Scientist: How does a binder cover a helical surface where greasy side chains sit among charged ones? That is the problem posed by this bacterial Hpt domain-containing protein.

The target sequence is MSSTPIDVQAGIARIGDAEIWKEIVHDYIEVVEGLICEIGSSIRNQDALKLRQDAHAIKGSSLELQAGGMADLAAELEMMGRESRLDGSQEKYGQIQEEFRSLINFLSTTEGISVSG

The starting minibinder, 74 residues long, is SIFSEEELKEAEEIYEEAEKALEEISENVPEEEKADAIIEAFDEKREEAKEKLSGPLALILILFIIILFTKRSS

Backbone model:
Amino acid sequence: MSSTPIDVQAGIARIGDAEIWKEIVHDYIEVVEGLICEIGSSIRNQDALKLRQDAHAIKGSSLELQAGGMADLAAELEMMGRESRLDGSQEKYGQIQEEFRSLINFLSTTEGISVSG
Amino acid sequence: SIFSEEELKEAEEIYEEAEKALEEISENVPEEEKADAIIEAFDEKREEAKEKLSGPLALILILFIIILFTKRSS
């Protein structure tokens, strides 16, 4: 059970270069920010298929970058979309927004990665 | 660039295959099955990128494929 939003050392070790890893993480943050916005819209529109697709993308990219908290919450949103049962999705959406903010804050304070947001 | 021309060409080919797969799904797959097909195509291209490309390029390509697959209909 990890208490950090993203496993920086595992990510850097996989990439083999800290500066390249930082650039990839920056791109990841931009992509995921957009997907989170789209999930908010899909919940408002009750678009379970769009919710499932976007959540699946967050889960997949988060696993690749060792962002376990993001991956876990995205998996829950994906399942809600898959089952067309959006009860509780607004609360889960709030949780993934908070996890995303924690990830950005962790990167800025621990690794010196500045991300506007 | 830290990526070889050969590796960049392979990444471009995978991206083009993703574009074609998305187009085929859009044209040929019934609406109620599209989410399954899109997720399957994404998973397939994600695994292919990881198998064929270095870690950094695979991740970059995966992010571009996400943009392609999630913003096509906005």

Colleague: It relies mainly on two helices. Its helix 3 lays hydrophobic side chains along the target's Ile15, Ile24, Tyr28, Val31 and Leu35, while helix 2 meets the target's Arg52, His56 and Glu64. All structures and outcomes here are computed, and none has been tested by experiment. Each variant is made from and compared with the incumbent, the best design so far.

Scientist: What does L63Y, in helix 3, do?

Colleague: It is predicted to be deleterious. Leu63 rests against the target's Asp27 and Tyr28. Tyrosine keeps Tyr28 but trades Asp27 for Ile24 and Ser61, and the binder's Asp43, Ile60 and Ile62 lose packing contacts. The bulkier ring may keep its neighbors from settling.

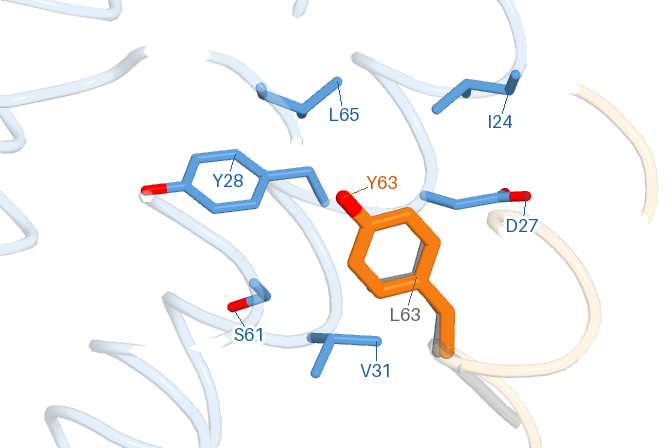
L63Y beside target Ile24, Asp27, Tyr28 and Ser61, with the old side chain gray, the new one orange and target residues blue. Dashes in these pictures mark polar contacts in a single prediction; the text counts only contacts that most of the models share.

Scientist: And I60F, a turn earlier?

Colleague: That swap is predicted to be beneficial. Isoleucine touches only the target's Ile24, whereas phenylalanine also reaches Ile20 and Glu23, probably burying more nonpolar surface. Phe60 is carried forward.

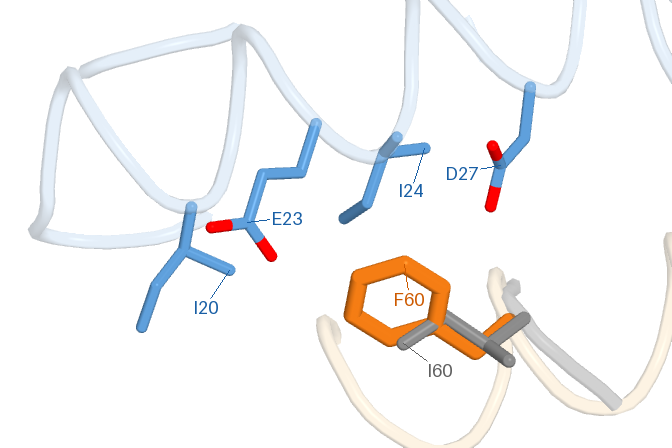
I60F with target Ile20, Glu23 and Ile24.

Scientist: What about F60Y together with L63R?

Colleague: The pair is predicted to be strongly deleterious. Phe60 and Leu63 cover the target helix from Ile20 to Tyr28, but with both replaced the binder cannot be placed reliably. Added polarity may suit that patch poorly, though this variant cannot separate the swaps.

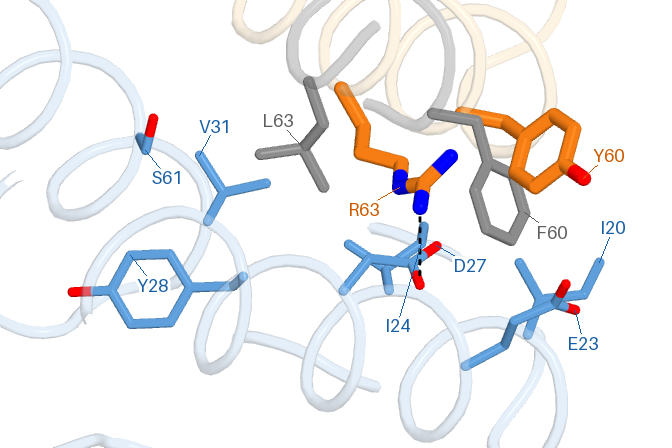
F60Y and L63R with target Ile20, Ile24, Asp27 and Tyr28.

Scientist: How does S74N fare, at the binder's C terminus?

Colleague: It is predicted to be neutral. Neither side chain holds a steady contact with the target from this loop, and Ser74 stays.

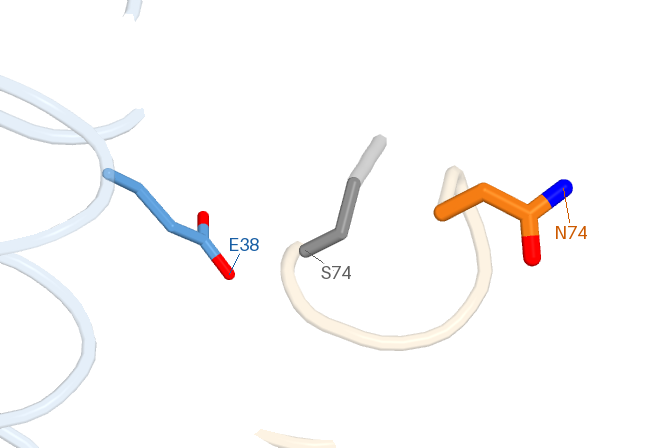
S74N with target Glu38.

Scientist: Suppose F60W is combined with L63V.

Colleague: The predicted effect is strongly deleterious. The incumbent's packing around target Ile24 and Tyr28 gives way to an uncertain placement. A larger ring beside a shorter, branched side chain may spoil the fit, but there are no dependable contacts to show how.

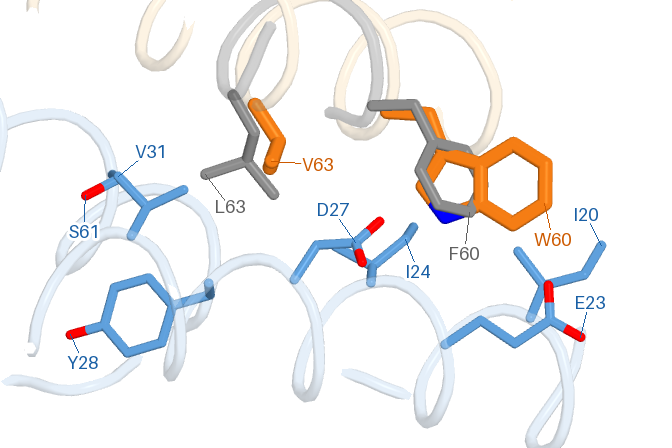
F60W and L63V with target Glu23, Ile24, Asp27 and Tyr28.

Scientist: What happens with F69K, late in helix 3?

Colleague: This is also predicted to be strongly deleterious. Phe69 has a backbone hydrogen bond with the target's Gln53, and the lysine variant finds no trustworthy docking arrangement. A backbone bond hardly explains so large an effect; perhaps the ring supports the binder's own fold.

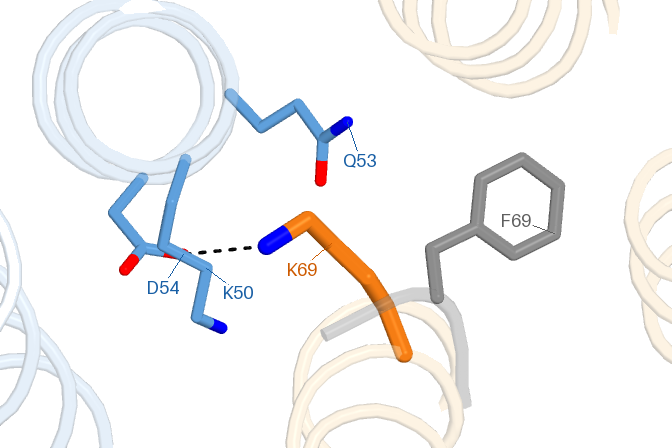
F69K with target Lys50, Gln53 and Asp54.

Scientist: Over in helix 2, what of D43E?

Colleague: It is predicted to be strongly deleterious. Asp43 hydrogen-bonds to the target's His56. Glutamate keeps that bond and leans on the histidine too, while binder Pro56 and Leu63 gain contacts with target Ile20 and Val31, respectively. These contacts do not explain the setback.

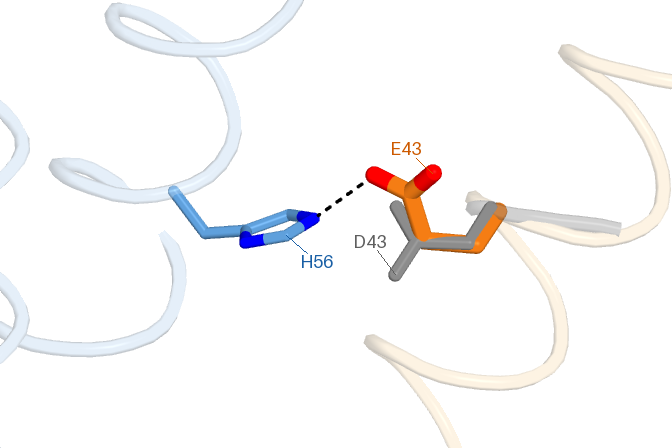
D43E with target His56.

Scientist: And D43L at the same position?

Colleague: Again the prediction is strongly deleterious. Leucine cannot make the side-chain hydrogen bond to target His56, finds no other steady partner, and the binder sits differently. Taken with glutamate, this suggests that both the length and the polarity of aspartate matter.

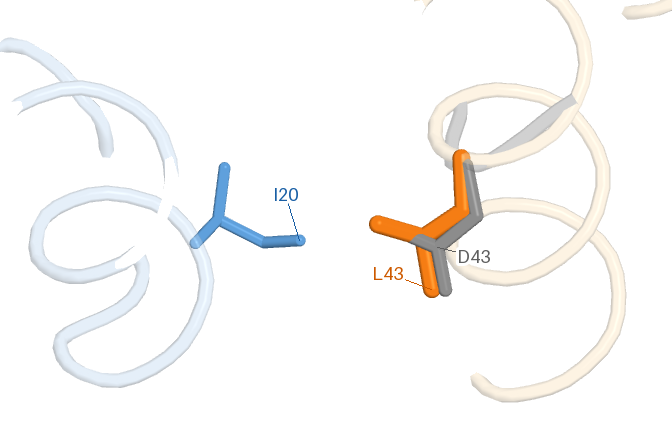
D43L with target Ile20, the old binder overlaid on the new pose.

Scientist: What does F60Y do alone?

Colleague: By itself it is predicted to be strongly deleterious. Tyrosine still meets the target's Ile24, but exchanges packing against Ile20 and Glu23 for a hydrogen bond to Glu23. That bond, which competes with water, apparently cannot repay the lost nonpolar contact.

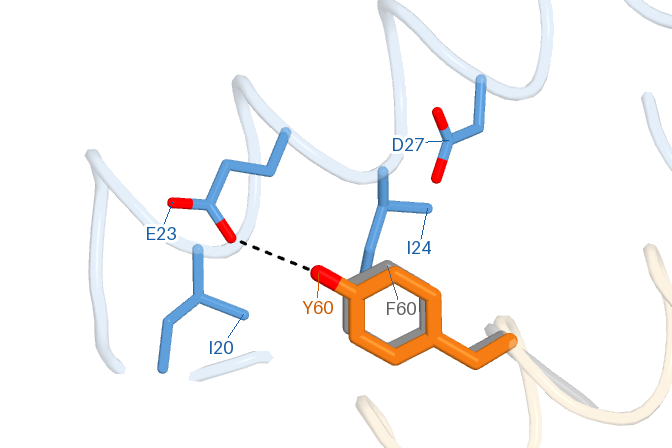
F60Y with target Ile20, Glu23 and Ile24.

Scientist: How about T70N, near the end of helix 3?

Colleague: This swap is predicted to be beneficial. Threonine touches the target's Leu35 and has a backbone hydrogen bond with its Lys50. Asparagine leaves Leu35 and hydrogen-bonds to that lysine. Meanwhile binder Ile66 picks up target Leu35, Leu63 gains target Val31 and Pro56 gains target Ile20, although Phe69 loses its bond to target Gln53. The amide may suit this polar edge and let the whole helix seat better. Asn70 joins the incumbent.

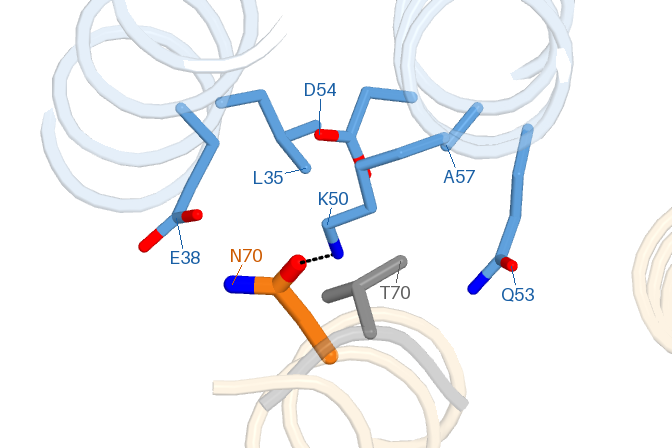
T70N with target Leu35, Lys50 and Gln53.

Scientist: What comes of R46N in helix 2 plus L59H in helix 3?

Colleague: Together they are predicted to be strongly deleterious. Arg46 lies against the target's Gly60 and forms a salt bridge with Glu64; asparagine does neither. His59 keeps leucine's contacts with target Ile15, Ile24 and Glu64 and adds a hydrogen bond to Glu64, while binder Phe42 gains target Ala57. Burying a polar ring between isoleucines could be costly, but either swap might be responsible.

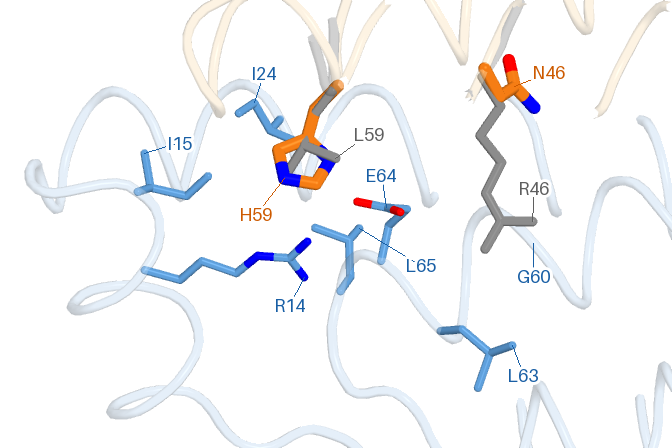
R46N and L59H with target Ile15, Ile24, Gly60 and Glu64.

Scientist: And R46G on its own?

Colleague: It is predicted to be neutral, so Arg46 stays. Glycine also gives up target Gly60 and Glu64, which makes that salt bridge look dispensable. Suspicion in the previous pair therefore shifts toward His59, without proof.

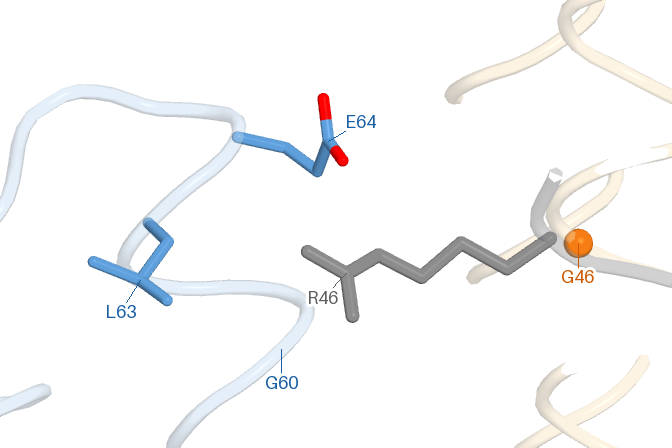
R46G with target Gly60 and Glu64.

Scientist: What if R46E comes with F60I?

Colleague: That combination is predicted to be strongly deleterious. Glu46 puts a negative charge near the target's Glu64, where arginine offers a positive one. Ile60 keeps target Ile24 but loses Glu23, and binder Pro56 loses target Ile20. Repulsion and reduced packing may both contribute.

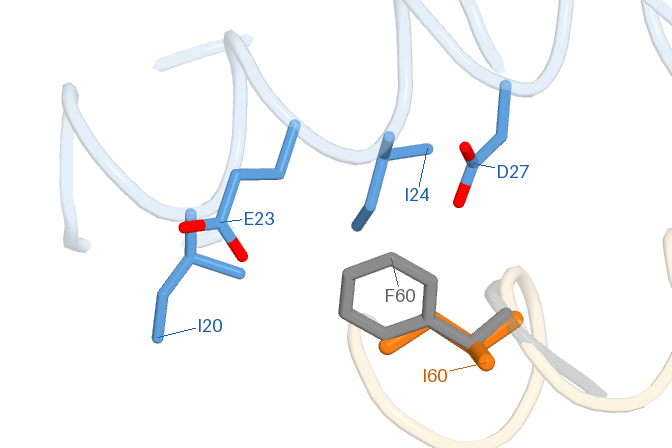
F60I with target Ile20, Glu23 and Ile24.

Scientist: Take L22A in helix 1 with G55I in helix 3.

Colleague: The variant is predicted to be beneficial, and both swaps are kept. Position 22 has no steady target contact either way. Gly55 only grazes the target's Ile15, while isoleucine rests against Arg14, whose long carbon chain can accept nonpolar packing. Binder Pro56 loses target Ile20. The new contact is a plausible cause, but an effect of Ala22 within the binder cannot be excluded.

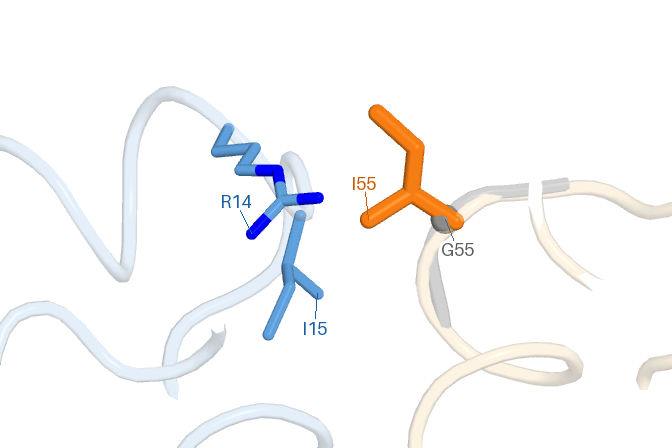
G55I with target Arg14 and Ile15.

Scientist: What about S26A with F64A, in those same helices?

Colleague: The prediction is neutral. Position 26 makes no lasting target contact before or after, and Phe64 merely brushes the target's Asp27, so alanine removes little from the interface. Binder Ile62 also loses target Glu64, at no evident net cost. The incumbent stands.

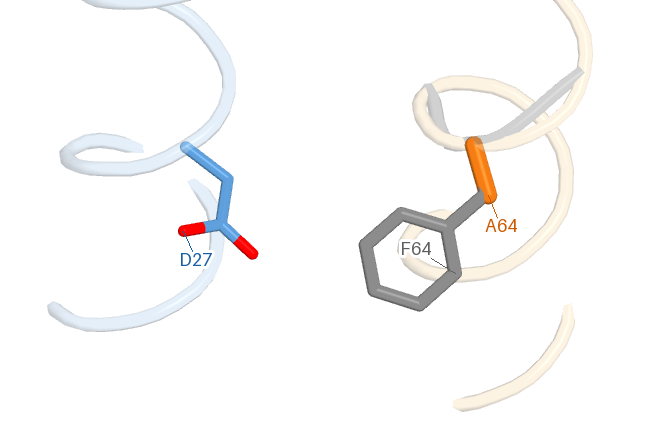
F64A with target Asp27.

Scientist: How does I67K, in helix 3, turn out?

Colleague: It is predicted to be neutral and is not kept. Both residues touch the target's Val31. Lysine's carbon chain presumably stands in for isoleucine while its charge stays in water.

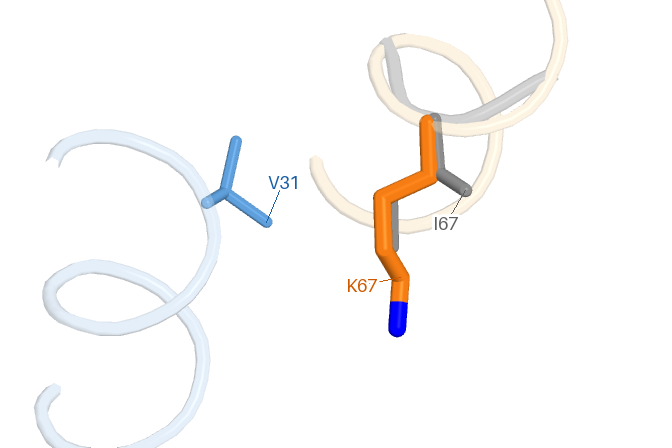
I67K with target Val31.

Scientist: What does S74N do on the present incumbent?

Colleague: Once more it is predicted to be neutral. Serine has no steady partner, and asparagine only skims the target's Glu38 and Lys50. Binder Ser73 gains a hydrogen bond to target Gln53, while binder Glu47 comes near the like-charged target Glu64. These changes may be small or may cancel, and Ser74 remains.

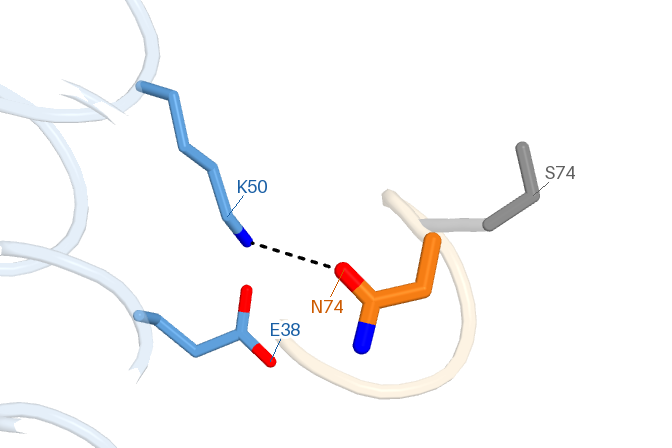
S74N with target Glu38 and Lys50.

Scientist: And S73V, next door?

Colleague: That too is predicted to be neutral. Valine loses serine's hydrogen bond to the target's Lys50 and gains nothing steady, suggesting that this bond from the tail is worth little. The incumbent is unchanged.

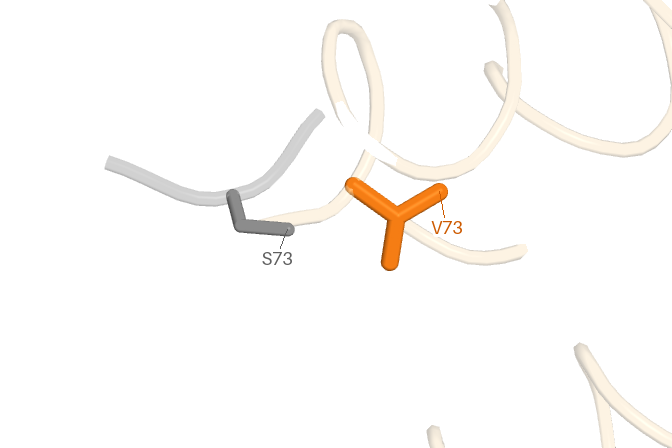
S73V, the old binder overlaid on the new pose, with no target residue near enough to draw.

Scientist: What about I38V in helix 2, alongside S74N?

Colleague: The pair is predicted to be neutral, and neither swap is kept. The smaller valine still touches the target's Gln53, and Asn74 adds a hydrogen bond to target Lys50. Binder Ser73 again bonds to target Gln53, and binder Glu47 approaches target Glu64. The extra tail bonds bring no net gain.

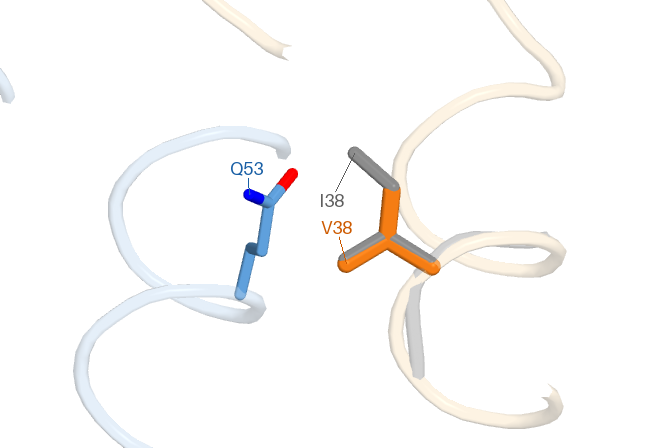
I38V with target Gln53.

Scientist: Which design comes out best overall?

Colleague: The one carrying L22A, G55I, I60F and T70N. It is predicted to be far better than the start, and its interface is modeled with confidence.

Its sequence is SIFSEEELKEAEEIYEEAEKAAEEISENVPEEEKADAIIEAFDEKREEAKEKLSIPLALFLILFIIILFNKRSS

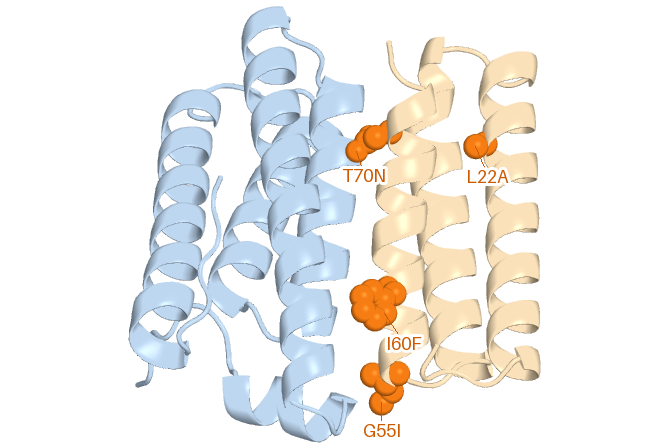
The final complex, with the target pale blue, the binder pale orange and side chains that differ from the start as orange spheres.

Scientist: So what does this target want from a binder?

Colleague: The predictions favor a hydrophobic face on helix 3: Leu59 against target Ile15 and Ile24, Phe60 against Glu23 and Ile24, Leu63 against Asp27, Tyr28 and Val31, and Ile66 against Val31, Leu35 and Ala57. At one end they favor Asn70 bonding to target Lys50. At the other, Ile55 meets target Arg14, though its benefit is seen only alongside Ala22. On helix 2 they favor the short Asp43 at target His56. Binder Asp36 and Lys50 form salt bridges with target Arg52 and Glu64, respectively, but like Ile66 they are never varied.

They disfavor tyrosine at binder positions 60 or 63, glutamate or leucine at 43, and lysine at 69. Histidine at 59 and glutamate at 46 are suspect, on the evidence of paired swaps only. The tail is forgiving, as are Gly46, Ala64 and Lys67. An added hydrogen bond is no guarantee of better predicted binding here, especially when it displaces well-fitted nonpolar packing.